Side-chain choices in a minibinder against a GYD domain protein

The target was a GYD domain-containing protein from Pseudomonadota, possibly just one domain of the full protein. Its site consisted mainly of two helical stretches, where leucine, valine and alanine side chains lay among charged and polar ones.

Target sequence: MAKYVLLANWTDQGARNAKDTVTRGRAVQELFASLGVNAREFFWTMGQYDAVLIIDAPDDETVMKAAVAVAAQGNLRTTTLRALSEQEMERVLSELQ

Starting minibinder, 85 residues: SLLEQMKDIIREAVRKDEEVEETKKKLEKIAEKINSPNKLFFVMLAATVASFIMSEPGLSEEEIDKELSKFKPALKRAVDRLLNS

Structure prediction before any mutation:
Amino acid sequence: MAKYVLLANWTDQGARNAKDTVTRGRAVQELFASLGVNAREFFWTMGQYDAVLIIDAPDDETVMKAAVAVAAQGNLRTTTLRALSEQEMERVLSELQ
Amino acid sequence: SLLEQMKDIIREAVRKDEEVEETKKKLEKIAEKINSPNKLFFVMLAATVASFIMSEPGLSEEEIDKELSKFKPALKRAVDRLLNS
Repeated sequence: MAKYVLLANWTDQGARNAKDTVTRGRAVQELFASLGVNAREFFWTMGQYDAVLIIDAPDDETVMKAAVAVAAQGNLRTTTLRALSEQEMERVLSELQ
Repeated sequence: SLLEQMKDIIREAVRKDEEVEETKKKLEKIAEKINSPNKLFFVMLAATVASFIMSEPGLSEEEIDKELSKFKPALKRAVDRLLNS
């Protein structure tokens, strides 16, 4: 399992239908769960982004396909960051030999 | 059954590379007589599943069914919530 941070902004449509955002978020989490993607945290945020997800996923392709499917609904634009734990980053640094 | 109608709509959407809004309208139609606060969840989950499977081009009938089987428990839960409210 690899770690990702998913950053989201509402589209115009998503903002106009903001009352639905919690229900839409539940549907996203069910999609992720069916794919073996673990949404550890789901936050609605103030500032530059409107929501942030902390996820564990089996591979990049699964995350990308899920993000595209969510984006196709027209409520969110997403940016995905592959994230490294402290331990993973230490391993990367040790391989610079 | 409503689950089978939901799955048939998803299969057709994938085969036709259907626009999301058209798929959502079909899902709303099959649930229109059910008075439930869970309609939005039902529609959004099914439409998002369709978009996920559709993102992979050229799937055969068997491959579509294989992909759809990954979501069967979640789709069944969505139907159960809709019928039990």

All structures and effects on binding here were computed predictions, not measurements. Each candidate was made from, and compared with, the best design so far, called the template.

The first candidate, T48L, ranked far worse than the starting design. Thr48, in the binder's third helix, had nestled among target Leu31, Ala69, Val70 and Gln73. Leucine looked reasonable for such nonpolar surroundings, but no reliable complex was predicted, leaving the cause unclear.

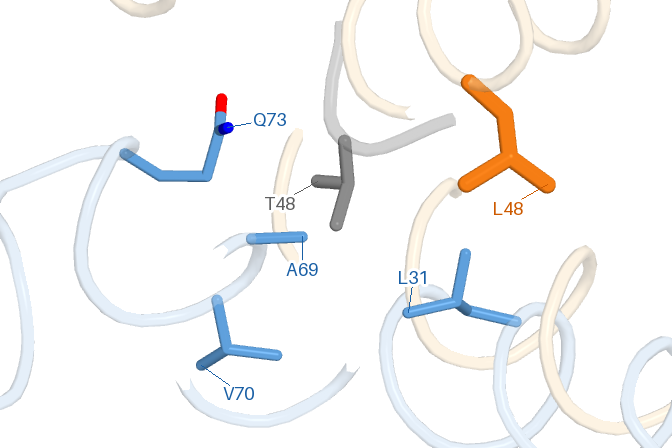
T48L overlaid on the earlier pose, with the old side chain gray, the new one orange, and target Leu31, Ala69, Val70 and Gln73 blue. In every panel, a dashed line is a polar contact in that particular model; the text follows the consensus of the predictions, so the two can differ.

T48I also underperformed badly in silico. Isoleucine kept threonine's branched shape while dropping its hydroxyl, yet the binder could not be placed with confidence. Branching alone was apparently not enough.

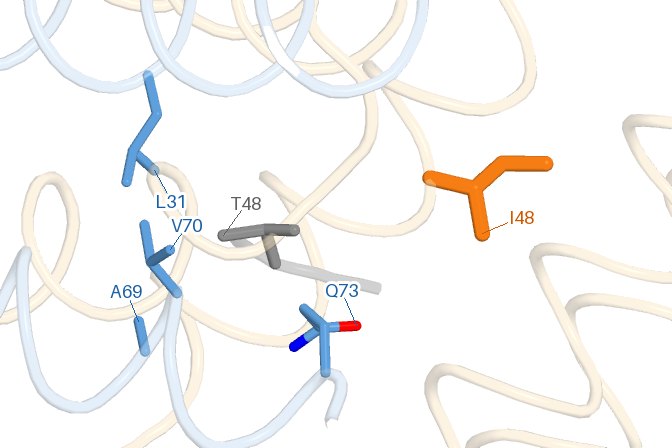
T48I overlaid on the earlier pose, beside target Leu31, Ala69, Val70 and Gln73.

S51E was predicted to weaken binding greatly. One turn along the same helix, Ser51 had touched target Ala69 and hydrogen-bonded to target Gln73. The variant had no dependable pose, perhaps because a longer, charged side chain could not fit that close approach.

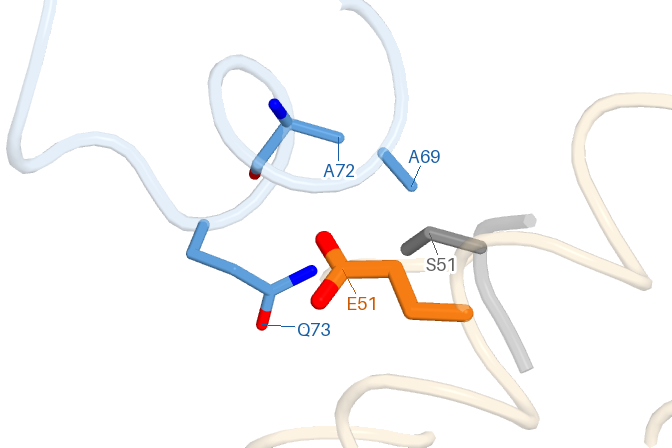
S51E overlaid on the earlier pose, beside target Ala69, Ala72 and Gln73.

Together, A47M and F52H ranked far worse. In the third helix, Ala47 had only grazed target Gln73, while Phe52 had rested against target Leu35, Lys65 and Ala66. Either the added bulk or the more polar ring could have been responsible, and no trustworthy complex emerged.

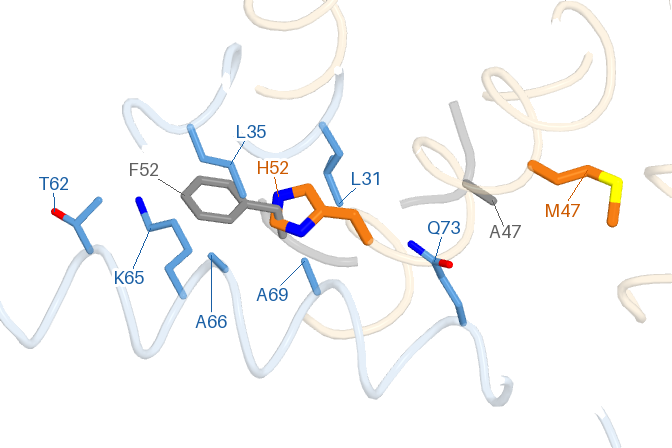
A47M and F52H with target Leu31, Leu35, Thr62, Lys65, Ala66, Ala69 and Gln73.

L40H underperformed in silico. Binder Leu40, early in the third helix, had lain against target Asp20 and Thr23; histidine kept the Thr23 contact and hydrogen-bonded to Asp20. Binder Met44 gained both of these partners, and binder Leu45 reached target Ala27. However, binder Val20 lost target Ala72, and binder Lys24 and Met44 lost target Gln73, suggesting that gains on one target helix came at the other's expense.

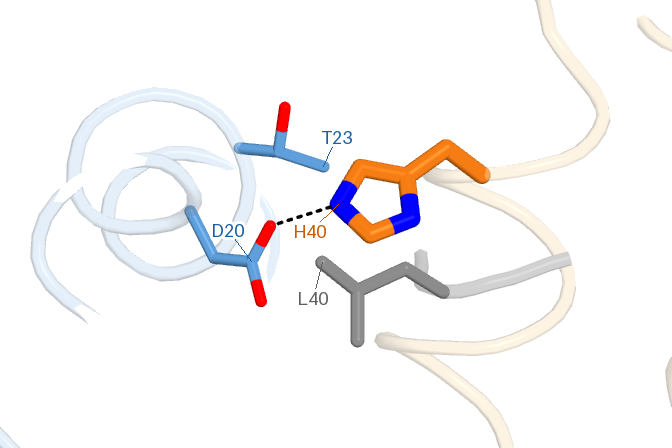
L40H with target Asp20 and Thr23.

With A47Y, the design ranked far worse. A large ring replaced a methyl group that had just reached target Gln73, and the binding mode became uncertain. Crowding was a plausible cause, consistent with the earlier candidate containing methionine here.

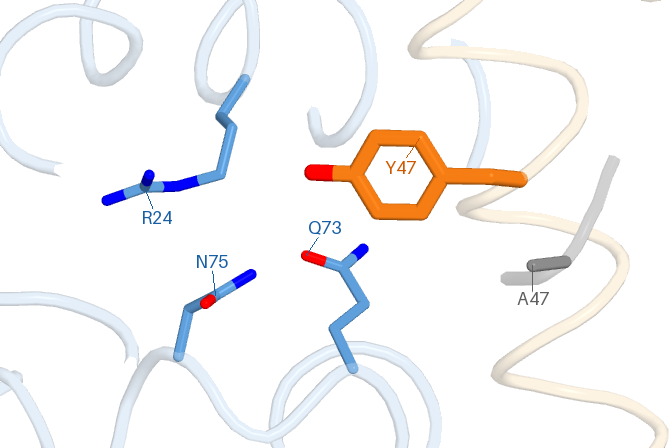
A47Y with target Arg24, Gln73 and Asn75.

S55T was predicted to strengthen binding greatly. Ser55, at the end of the binder's third helix, had hardly met target Lys65, whereas threonine settled against both Lys65 and Val68. Its extra methyl probably supplied nonpolar contact with the valine and the lysine's hydrocarbon stem at little cost in space. This candidate became the template.

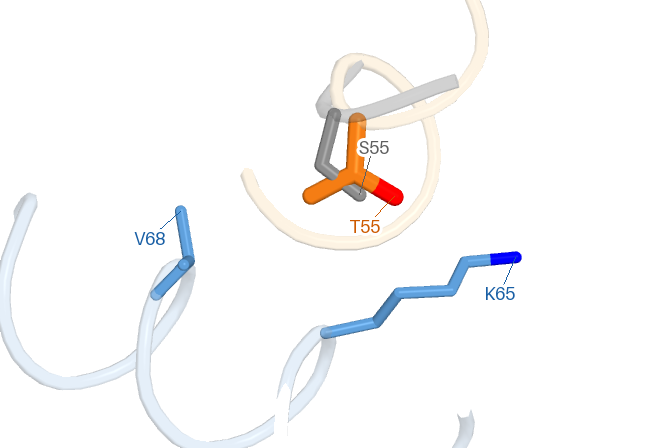
S55T with target Lys65 and Val68.

T48L, now alongside Thr55, ranked far worse. No credible arrangement replaced threonine's contacts with target Leu31, Ala69, Val70 and Gln73, so the improvement two turns away had not made leucine acceptable.

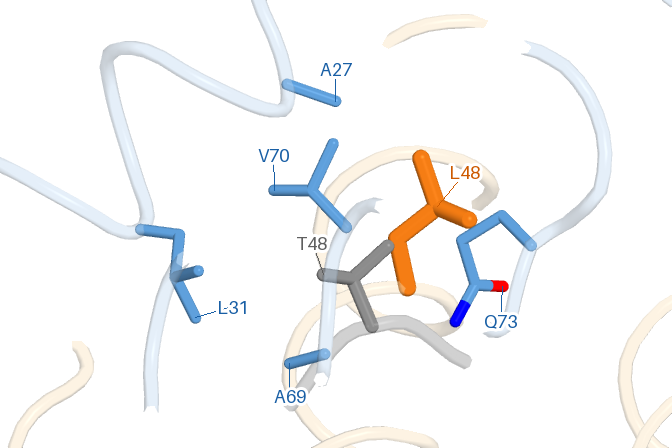
T48L overlaid on the earlier pose, beside target Ala27, Leu31, Ala69, Val70 and Gln73.

L40G underperformed severely in silico, with no reliable placement on the target. Glycine removed the side chain that had covered target Asp20 and Thr23, and its flexibility may also have loosened the helix.

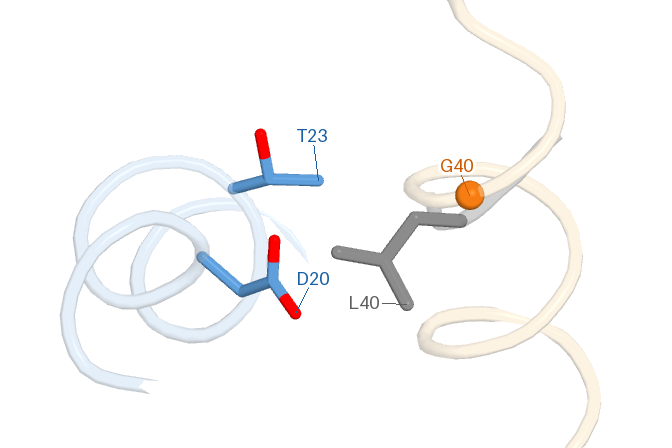
L40G overlaid on the earlier pose, beside target Asp20 and Thr23.

For S51Y, the prediction was much weaker binding. Tyrosine retained a hydroxyl but carried it much farther from the backbone, probably too far to reproduce serine's hydrogen bond to target Gln73. The complex was too uncertain to confirm this.

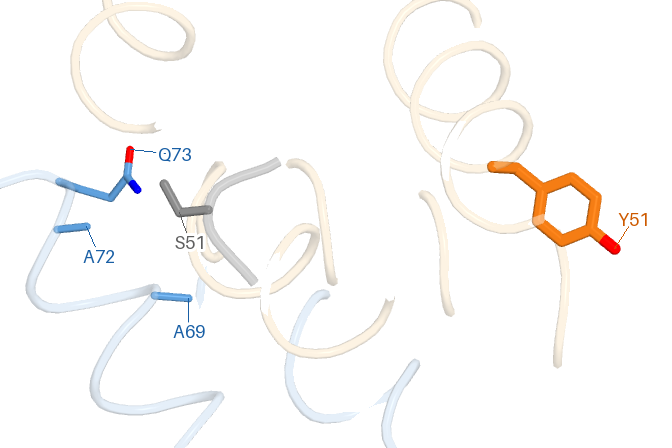
S51Y overlaid on the earlier pose, beside target Ala69, Ala72 and Gln73.

The pair S51N and F71T ranked far worse and gave no convincing complex. Phe71, in the binder's fourth helix, had covered target Leu31, Ser34 and Leu35, a patch threonine would struggle to span. Asparagine may also have crowded the serine's site, so neither substitution could be blamed alone.

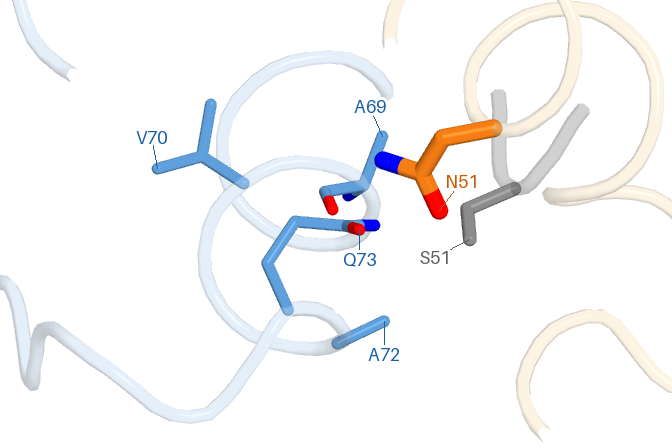
S51N overlaid on the earlier pose, beside target Ala69, Val70, Ala72 and Gln73.

L40Y was predicted to weaken binding. Tyrosine kept leucine's contacts with target Asp20 and Thr23 and added target Arg24, while binder Met44 lost that arginine and binder Phe41 gained Thr23. The ring may have competed with its neighbour for the same surface.

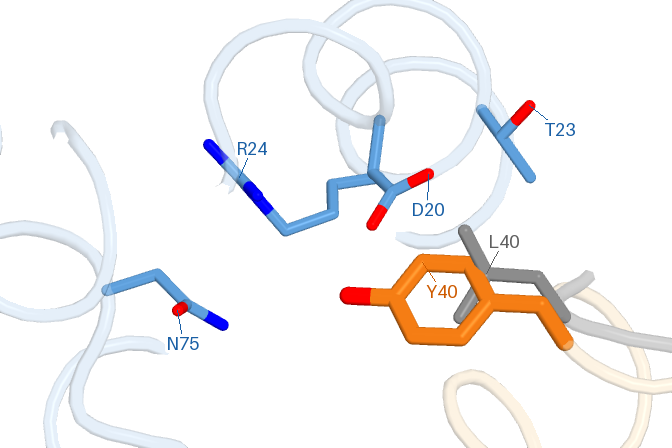
L40Y with target Asp20, Thr23, Arg24 and Asn75.

Combining T48L with F52Y ranked far worse. In the template, Thr48 had occupied the middle of the site, and Phe52 had met target Leu35, Lys65, Ala66 and Ala69. With both enlarged, the prediction offered no dependable contacts to explain the result.

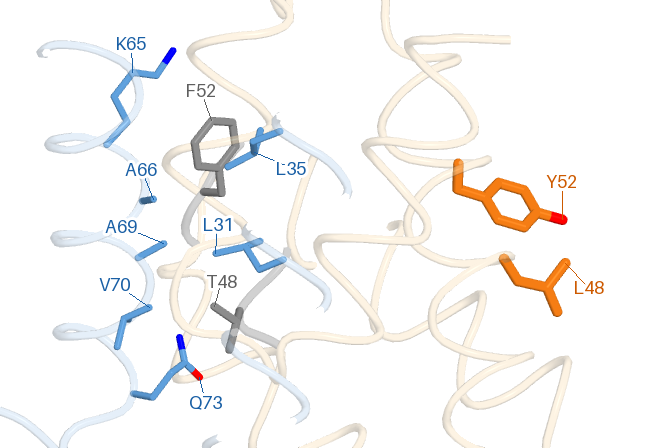
T48L and F52Y overlaid on the earlier pose, beside target Leu31, Leu35, Lys65, Ala66, Ala69, Val70 and Gln73.

M44E outperformed the template in silico. Met44, in the third helix, had leaned on target Arg24 and Gln73; glutamate kept both and added target Ala27, although binder Lys24 lost its hydrogen bond to the Gln73 backbone. A negative charge near the arginine may have helped, but no salt bridge was seen. Glu44 was carried forward with Thr55.

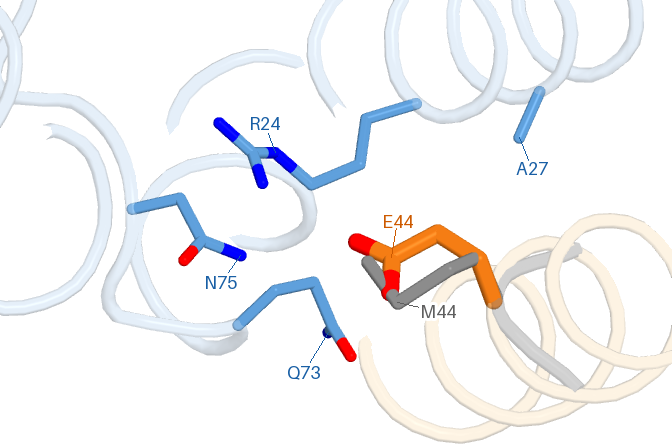
M44E with target Arg24, Ala27, Gln73 and Asn75.

T55K was predicted to weaken binding sharply. Threonine's fit against target Lys65 and Val68 gave way to an uncertain pose. A long, positive side chain could have repelled Lys65 while losing the compact contact with Val68.

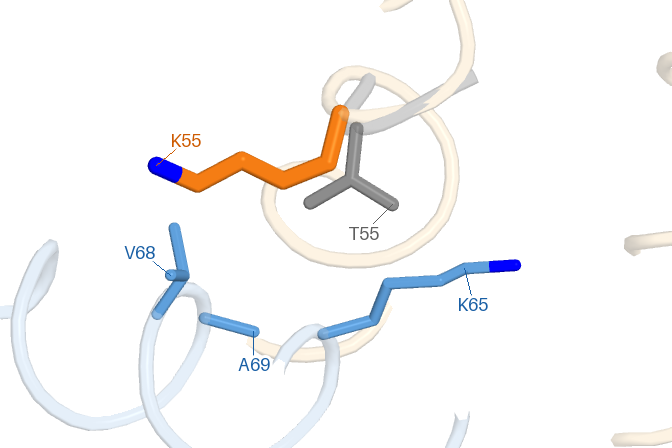
T55K overlaid on the earlier pose, beside target Lys65, Val68 and Ala69.

K24G ranked far worse. Lys24, in the binder's second helix, by then only brushed target Gln73. Glycine made no lasting target contact, and binder Val20 lost target Ala72. These small losses hardly explained so large a drop; glycine may have destabilized the helix.

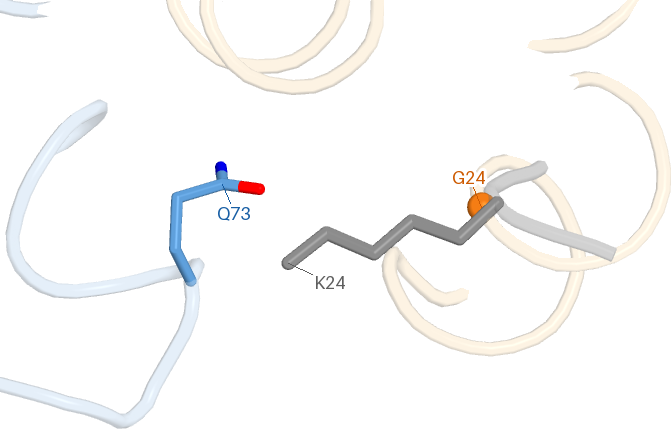
K24G with target Gln73.

On the template containing Glu44, T48L with F52Y ranked better, and both were kept. Binder Leu48 retained target Leu31, Val70 and Gln73, gave up Ala69, and reached Ala27 and Val28. Binder Tyr52 held target Leu35, Lys65 and Ala66 but also left Ala69, while binder Glu44 released target Ala27 and Gln73.

Only M44E distinguished this candidate from the earlier one with the same pair, so the pair's effect depended on position 44. Perhaps glutamate yielded space that methionine had not, letting leucine extend across the nonpolar surface. The separate contributions of Leu48 and Tyr52 remained unknown.

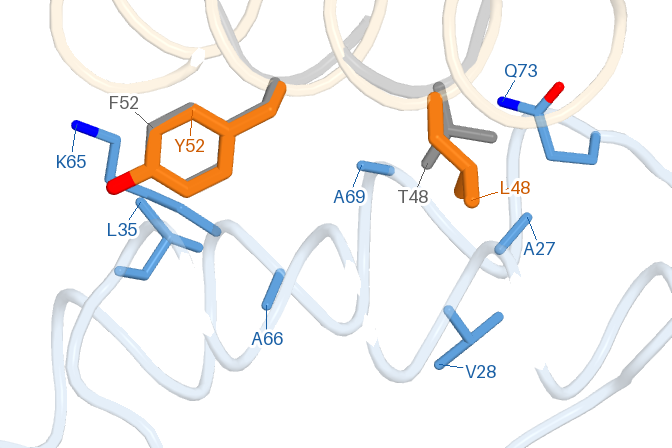
T48L and F52Y with target Ala27, Val28, Leu35, Lys65, Ala66, Ala69 and Gln73.

The best design overall carried M44E, T48L, F52Y and S55T. It ranked far better than the start, and its interface was predicted with confidence.

Final sequence: SLLEQMKDIIREAVRKDEEVEETKKKLEKIAEKINSPNKLFFVELAALVASYIMTEPGLSEEEIDKELSKFKPALKRAVDRLLNS

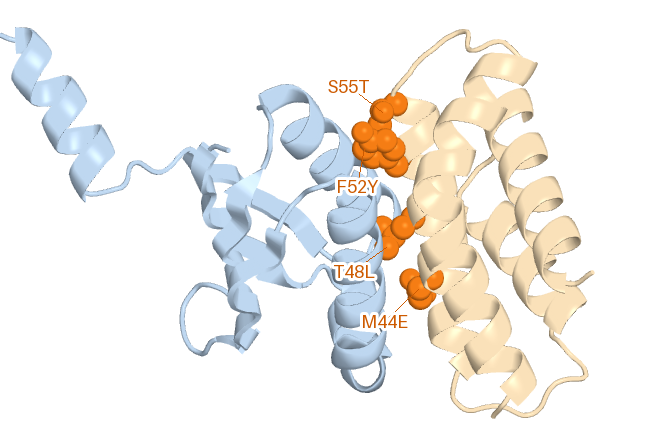
The whole final complex, with the target pale blue, the binder pale orange, and side chains that differ from the start as orange spheres.

For this target, the predictions favored an interface carried by the binder's third helix. Leucine at 40 ranked above histidine, tyrosine and glycine. Small residues suited 47 and 51, with Ser51 hydrogen-bonding to target Gln73, and threonine at 55 gave the largest gain, against target Lys65 and Val68. Glutamate was preferred at 44 beside target Arg24, and only with it were nonpolar Leu48 and aromatic Tyr52 favored as a pair.

Around that core, the modelled interface retained binder Val20 against target Ala72 and Gln73, binder Phe41 and Leu45 near target Glu30, and binder Phe71 over target Leu31 and Leu35. Salt bridges joined binder Arg77 and Arg81 to target Glu30, and binder Glu56 to target Lys65, although none of these supporting positions was varied alone. The predictions disfavored larger residues at 47 or 51, lysine at 55, glycine at helical positions 24 and 40, and enlarging residue 48 while methionine remained at 44.